Design review of an antibody Fv against a GYD domain-containing protein

The starting design was an antibody Fv seated on a mostly helical surface of a GYD domain-containing protein from a Chloroflexota bacterium. All structures and outcomes here were computed, not measured, with each effect taken from a comparison of predicted interfaces.

Target: MATYILRISTTSRGRRMILDDPNVILNTEDEMNITDARIIGLYAVLGDIDFVAILDADDNAAAARFALELGVRAGLRTTTLPAIPIGRLEDRSSHEPQGQSAYTVIGSGAGGGAGAS

Starting design: VH: EVQLQESGPSLVKPSQTLSLTCSVTGDSDDVGILSWIRKFPGNKLEYMGYILDIGDTNYHPSLKSRISITRDTSKNQYYLQLNSVTTEDTATYYCASNQLQVWGAGTTVTVSS VL: DIVLTQSPATLSVTPGDSVSLSCRASQSVSRLLHWYQQKSHESPRLLIKYVSLLHSGIPSRFSGSGSGTDFTLSINSVETEDFGMYFCQQSKNGLVTFGGGTKLEIK

Numbering runs sequentially along each chain, and binder residues are marked heavy or light. Heavy D29 and D30 met target R13 and R16, while heavy I33, Y50, L52 and I54 covered target L68, E69 and R73. The light chain faced an acidic stretch from target D20 to E31. Light L32, Y50 and S91 surrounded target E31, and light N93 and G94 formed backbone hydrogen bonds with target D30 and E31. Each trial was compared with the reference, the best design up to that point.

Trial 1 changed L to E at light position 32 and K to H at light position 92, and was predicted to reduce affinity greatly. Light L32 had rested against target N27, D30 and E31, while light K92 only grazed target D30. The variant could not be placed reliably. A carboxylate beside acidic residues plausibly caused repulsion, though neither mutation was isolated.

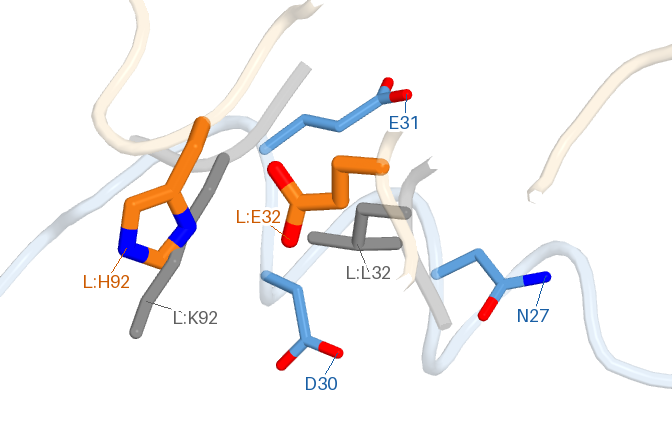
Light L32E and K92H with target N27, D30 and E31, showing old side chains in gray, new ones in orange and target residues in blue. The close-ups each come from a single predicted structure, whose polar contacts are dashed; the text counts only contacts that most of the models share.

Trial 2, G to N at light position 94, was expected to leave binding about the same. The asparagine kept the backbone hydrogen bond with target E31 and added a hydrogen bond to target R73, without evident benefit. It was not kept.

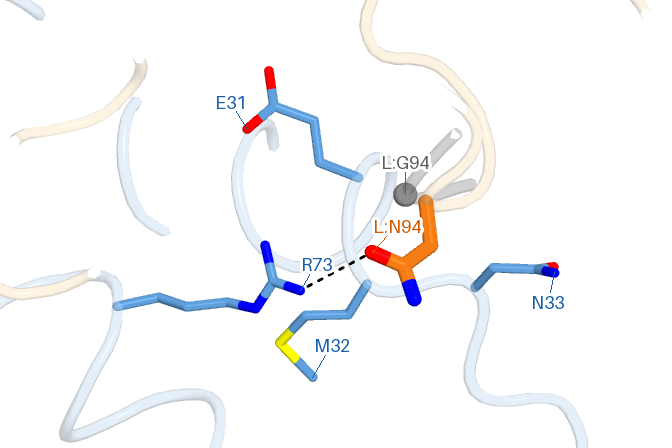
Light G94N with target E31, M32, N33 and R73.

Trial 3 combined D to W at heavy position 30, I to K at heavy 33, D to E at heavy 56 and N to S at light 93. The computed verdict was strongly detrimental, and no dependable binding geometry emerged. Removing the acid paired with target R16, or placing lysine beside target R73, may have contributed.

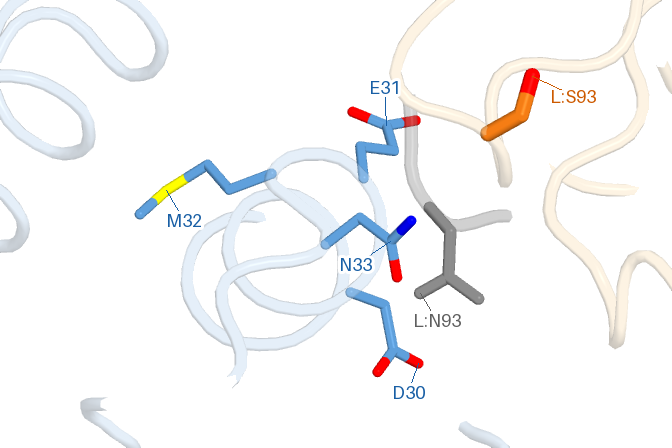
Light N93S with target D30, E31, M32 and N33.

Trial 4 changed D to F at heavy position 27, I to T at heavy 33, I to V at heavy 54 and L to V at light 32, a predicted regression from the reference. Heavy T33 only brushed target R73, heavy V54 met target V72 instead of L68, and light V32 retained only target E31. The bonds to target R13 and R16 also disappeared. Thinner packing was a possible cause, but no single mutation could be blamed.

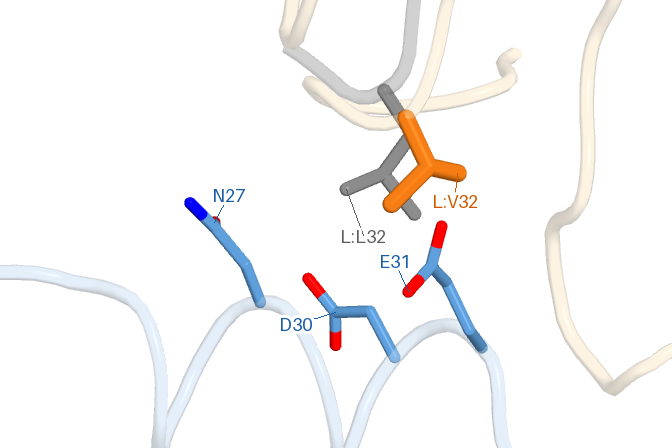
Light L32V with target N27, D30 and E31.

In trial 5, with L to I at light position 53, the complex was predicted to form about as readily. Both isomers lay against target D21, and the reference stood.

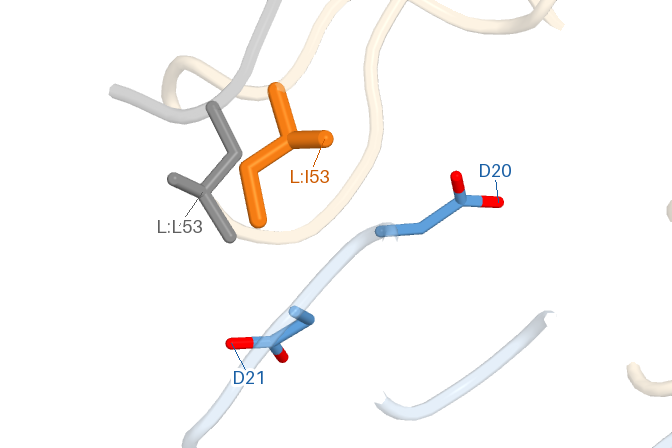
Light L53I with target D20 and D21.

Trial 6 changed Y to A at light position 50, and predicted affinity stayed about the same. The tyrosine had contacted target D21, N27 and E31 and hydrogen-bonded to the last, whereas alanine scarcely reached target D21. The heavy chain also lost its bonds to target R13 and R16 and some packing on R73. The contacts did not explain this tolerance, and the mutation was not kept.

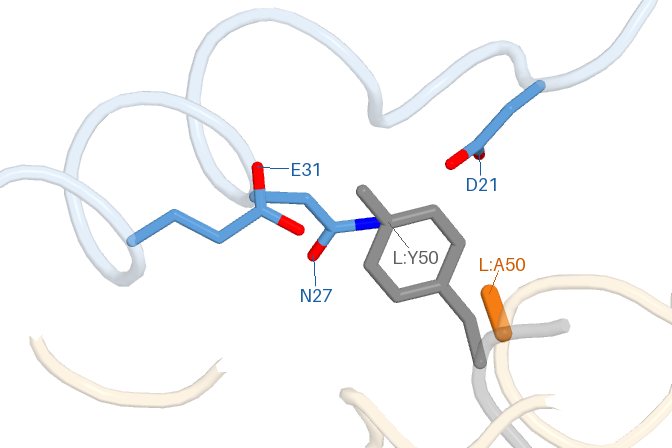
Light Y50A with target D21, N27 and E31.

Trial 7, G to E at light position 94, was modelled as an affinity-reducing change. The glutamate lay against target N33, and the backbone bonds to target D30, E31 and R13 were lost, although light R31 gained a hydrogen bond to target N27. Negative charge near the acidic stretch may have displaced the loop.

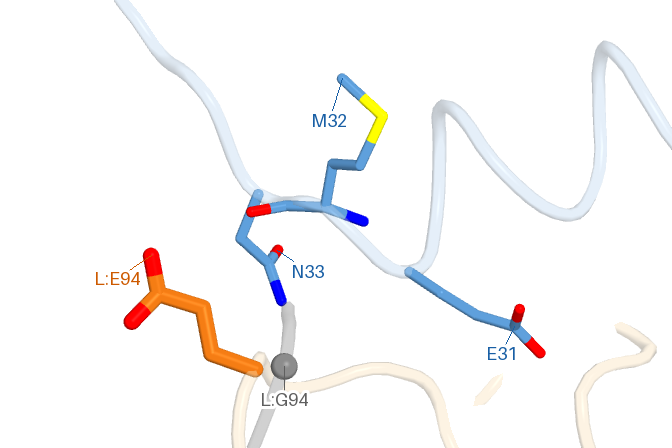
Light G94E with target E31, M32 and N33.

Trial 8 introduced G to Y at heavy position 32, I to V at heavy 33, L to W at heavy 52 and Y to K at light 50, together expected to make binding much weaker. There was no trustworthy pose to inspect. Heavy G32 had sat near target R13 and V72, and heavy L52 against target E69 and R73, so crowding by the new rings was one possibility.

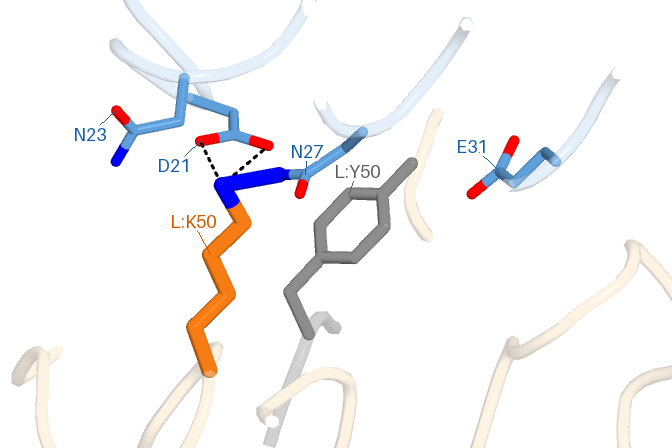
Light Y50K with target D21, N23, N27 and E31.

Trial 9 paired L to F at heavy position 52 with N to Y at light position 93, and the computed verdict was detrimental. Heavy F52 kept target E69 but lost R73, and heavy D29 lost its bond to target R13. Light Y93 preserved its backbone bond and added packing on target N33. The rigid phenyl ring may have fitted the helix less well than leucine, though it was not tested alone.

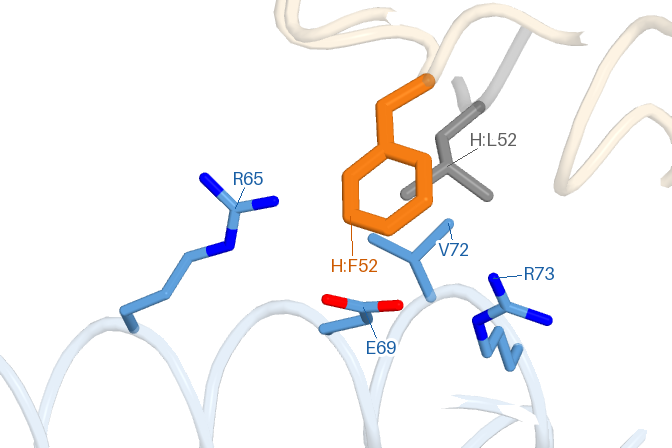
Heavy L52F with target R65, E69, V72 and R73.

Trial 10 changed D to E at heavy position 30, D to S at heavy 53, S to K at light 30 and L to I at light 53, a predicted improvement on the reference. The longer heavy E30 kept the salt bridge to target R16 and also leaned on R13. Light K30 formed a salt bridge with target D30, where serine had made no lasting contact. The other mutations left their contacts unchanged. Better reach and charge pairing were plausible, unseparated explanations, and all four mutations entered the new reference.

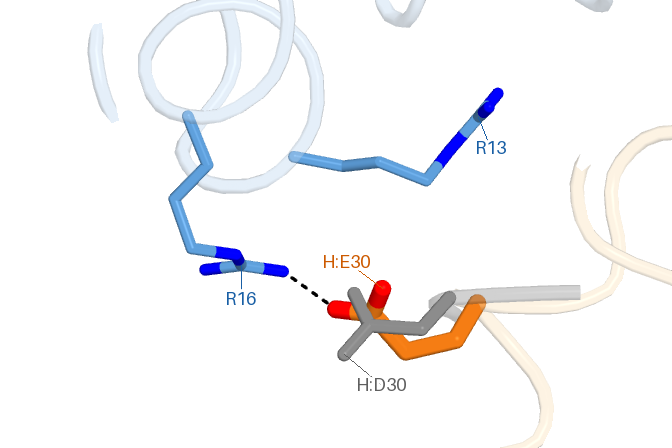
Heavy D30E with target R13 and R16.

In trial 11, with L to T at light position 32, the complex was expected to form about as readily. Threonine held target E31 but gave up N27 and D30, and light K30 lost its packing on target D30. Those contacts appeared dispensable here, but the reference kept leucine.

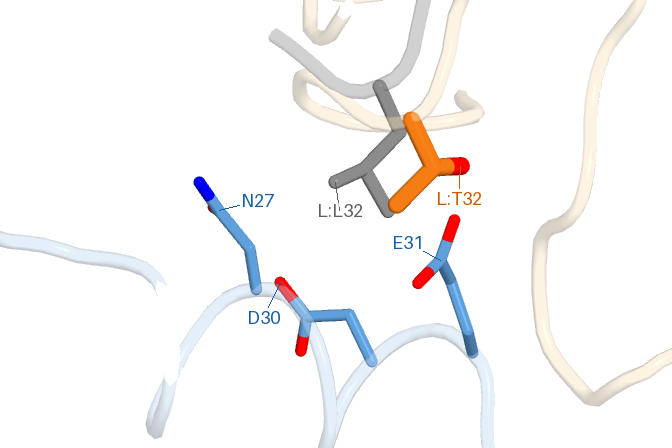
Light L32T with target N27, D30 and E31.

Trial 12 changed L to V at heavy position 52, S to T at heavy 53, K to F at light 49 and G to P at light 94, and predicted affinity fell sharply. Heavy V52 no longer reached target E69 or V72, and light F49 could not keep the salt bridge to target D20. Light P94, which has no amide hydrogen, lay against target M32, and the backbone bonds to target D30 and E31 vanished. Any of these losses could have mattered.

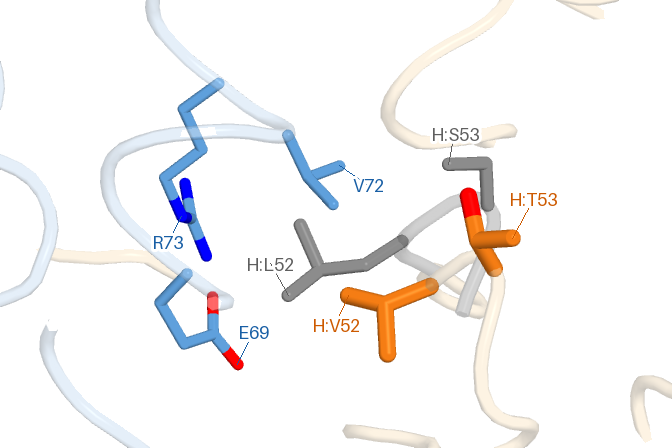
Heavy L52V and S53T with target E69, V72 and R73.

Trial 13, I to V at heavy position 33 with K to L at light position 92, was predicted to enhance affinity. As before, heavy 33 rested on target R73 and light 92 only skimmed target D30, so the contacts offered no explanation. Both mutations were carried forward.

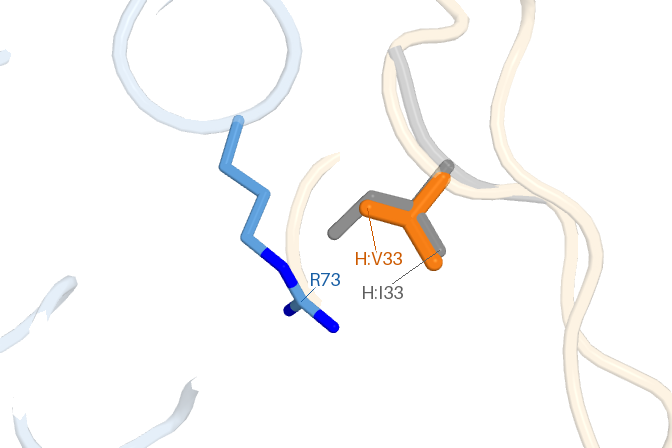
Heavy I33V with target R73.

Trial 14 introduced L to M at heavy position 52, N to F at heavy 58, K to R at light 30 and L to M at light 32, together expected to weaken binding. Heavy M52 lost target R73, and heavy F58 lost a marginal contact with target N33. Light R30 kept the salt bridge to target D30 without the packing, while light M32 matched leucine's contacts. A looser fit was a possible cause.

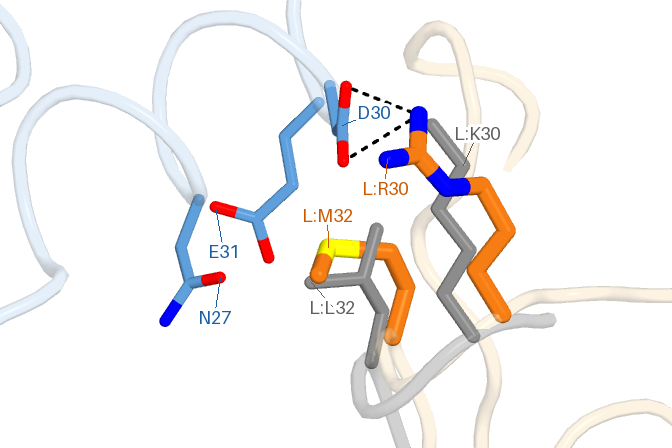
Light L32M and K30R with target N27, D30 and E31.

Trial 15 combined Y to W at heavy position 50, D to G at heavy 56, Y to T at light 50 and S to N at light 91, and the computed verdict was detrimental. Heavy W50, lacking the hydroxyl, lost the hydrogen bond to target R73. Light T50 lost target E31, although light N91 and, newly, heavy Q99 hydrogen-bonded to it. Since alanine had been tolerated at light 50, suspicion fell more on the other mutations.

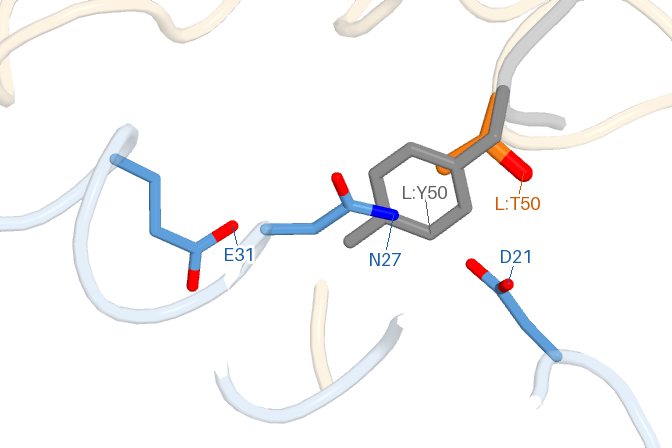
Light Y50T with target D21, N27 and E31.

Trial 16, L to Q at light position 95, showed essentially no predicted change from the reference. Neither side chain consistently touched the target, and leucine stayed.

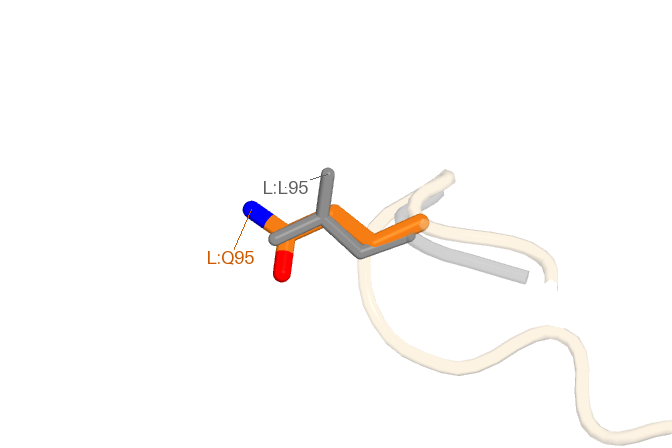
Light L95Q, with no target residue close enough to draw.

In trial 17, with V to Q at heavy position 33, the complex was predicted to form about as readily. Glutamine replaced packing on target R73 with a hydrogen bond, apparently an even exchange. Heavy E30 also gained a backbone hydrogen bond to target R13, and light I53 reached target D20. The reference kept valine.

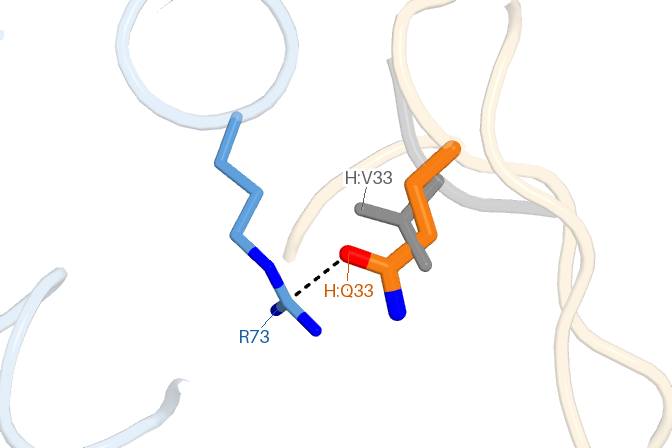
Heavy V33Q with target R73.

Trial 18 changed V to I at heavy position 31, and predicted affinity went up. Neither residue made lasting contact with the target, but neighbouring heavy E30 gained a backbone hydrogen bond to target R13. The larger side chain may have settled the loop, though the same bond had appeared in trial 17 without benefit. The mutation was kept.

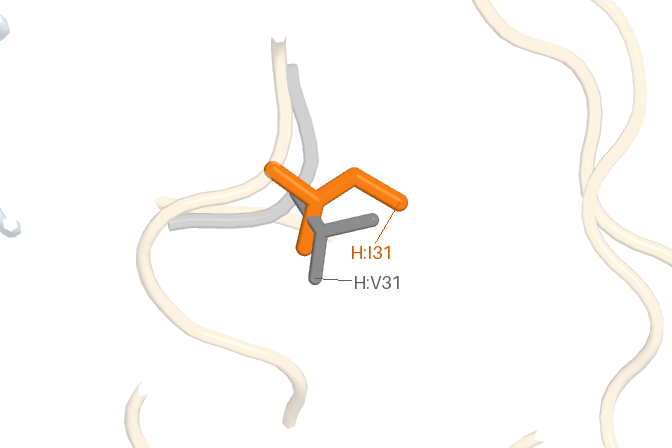
Heavy V31I, with no target residue close enough to draw.

The design from trial 18 was the best overall, predicted to be far better than the start, with a confidently modelled interface. It carried heavy E30, I31, V33 and S53, and light K30, I53 and L92.

Final design: VH: EVQLQESGPSLVKPSQTLSLTCSVTGDSDEIGVLSWIRKFPGNKLEYMGYILSIGDTNYHPSLKSRISITRDTSKNQYYLQLNSVTTEDTATYYCASNQLQVWGAGTTVTVSS VL: DIVLTQSPATLSVTPGDSVSLSCRASQSVKRLLHWYQQKSHESPRLLIKYVSILHSGIPSRFSGSGSGTDFTLSINSVETEDFGMYFCQQSLNGLVTFGGGTKLEIK

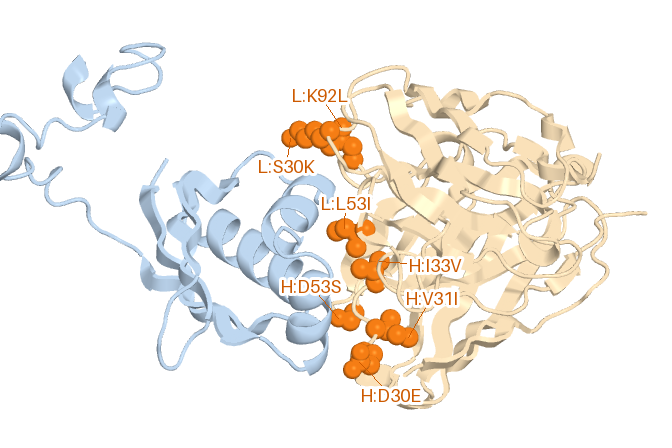
The whole final complex, with the target in pale blue, the binder in pale orange and side chains that differ from the start as orange spheres.

The predictions favored complementary charges: glutamate at heavy 30 facing target R13 and R16, and lysines at light 30 and 49 facing target D30 and D20. Along target L68 to R73, they favored aliphatic heavy V33, L52 and I54, with heavy Y50 supplying a hydrogen bond. Around target D30 and E31, the preferred designs kept light S91 and the backbone pairing of light 93 and 94. Isoleucine at heavy 31 was the only gain isolated to one mutation, while glutamine at heavy 33, threonine at light 32, alanine at light 50 and asparagine at light 94 were each tolerated.

The predictions disfavored glutamate at light 94. On the weaker evidence of combined mutations, they also argued against an acid at light 32, proline at light 94, bulky rings at heavy 30 or 32, and replacing heavy Y50, heavy L52 or light K49.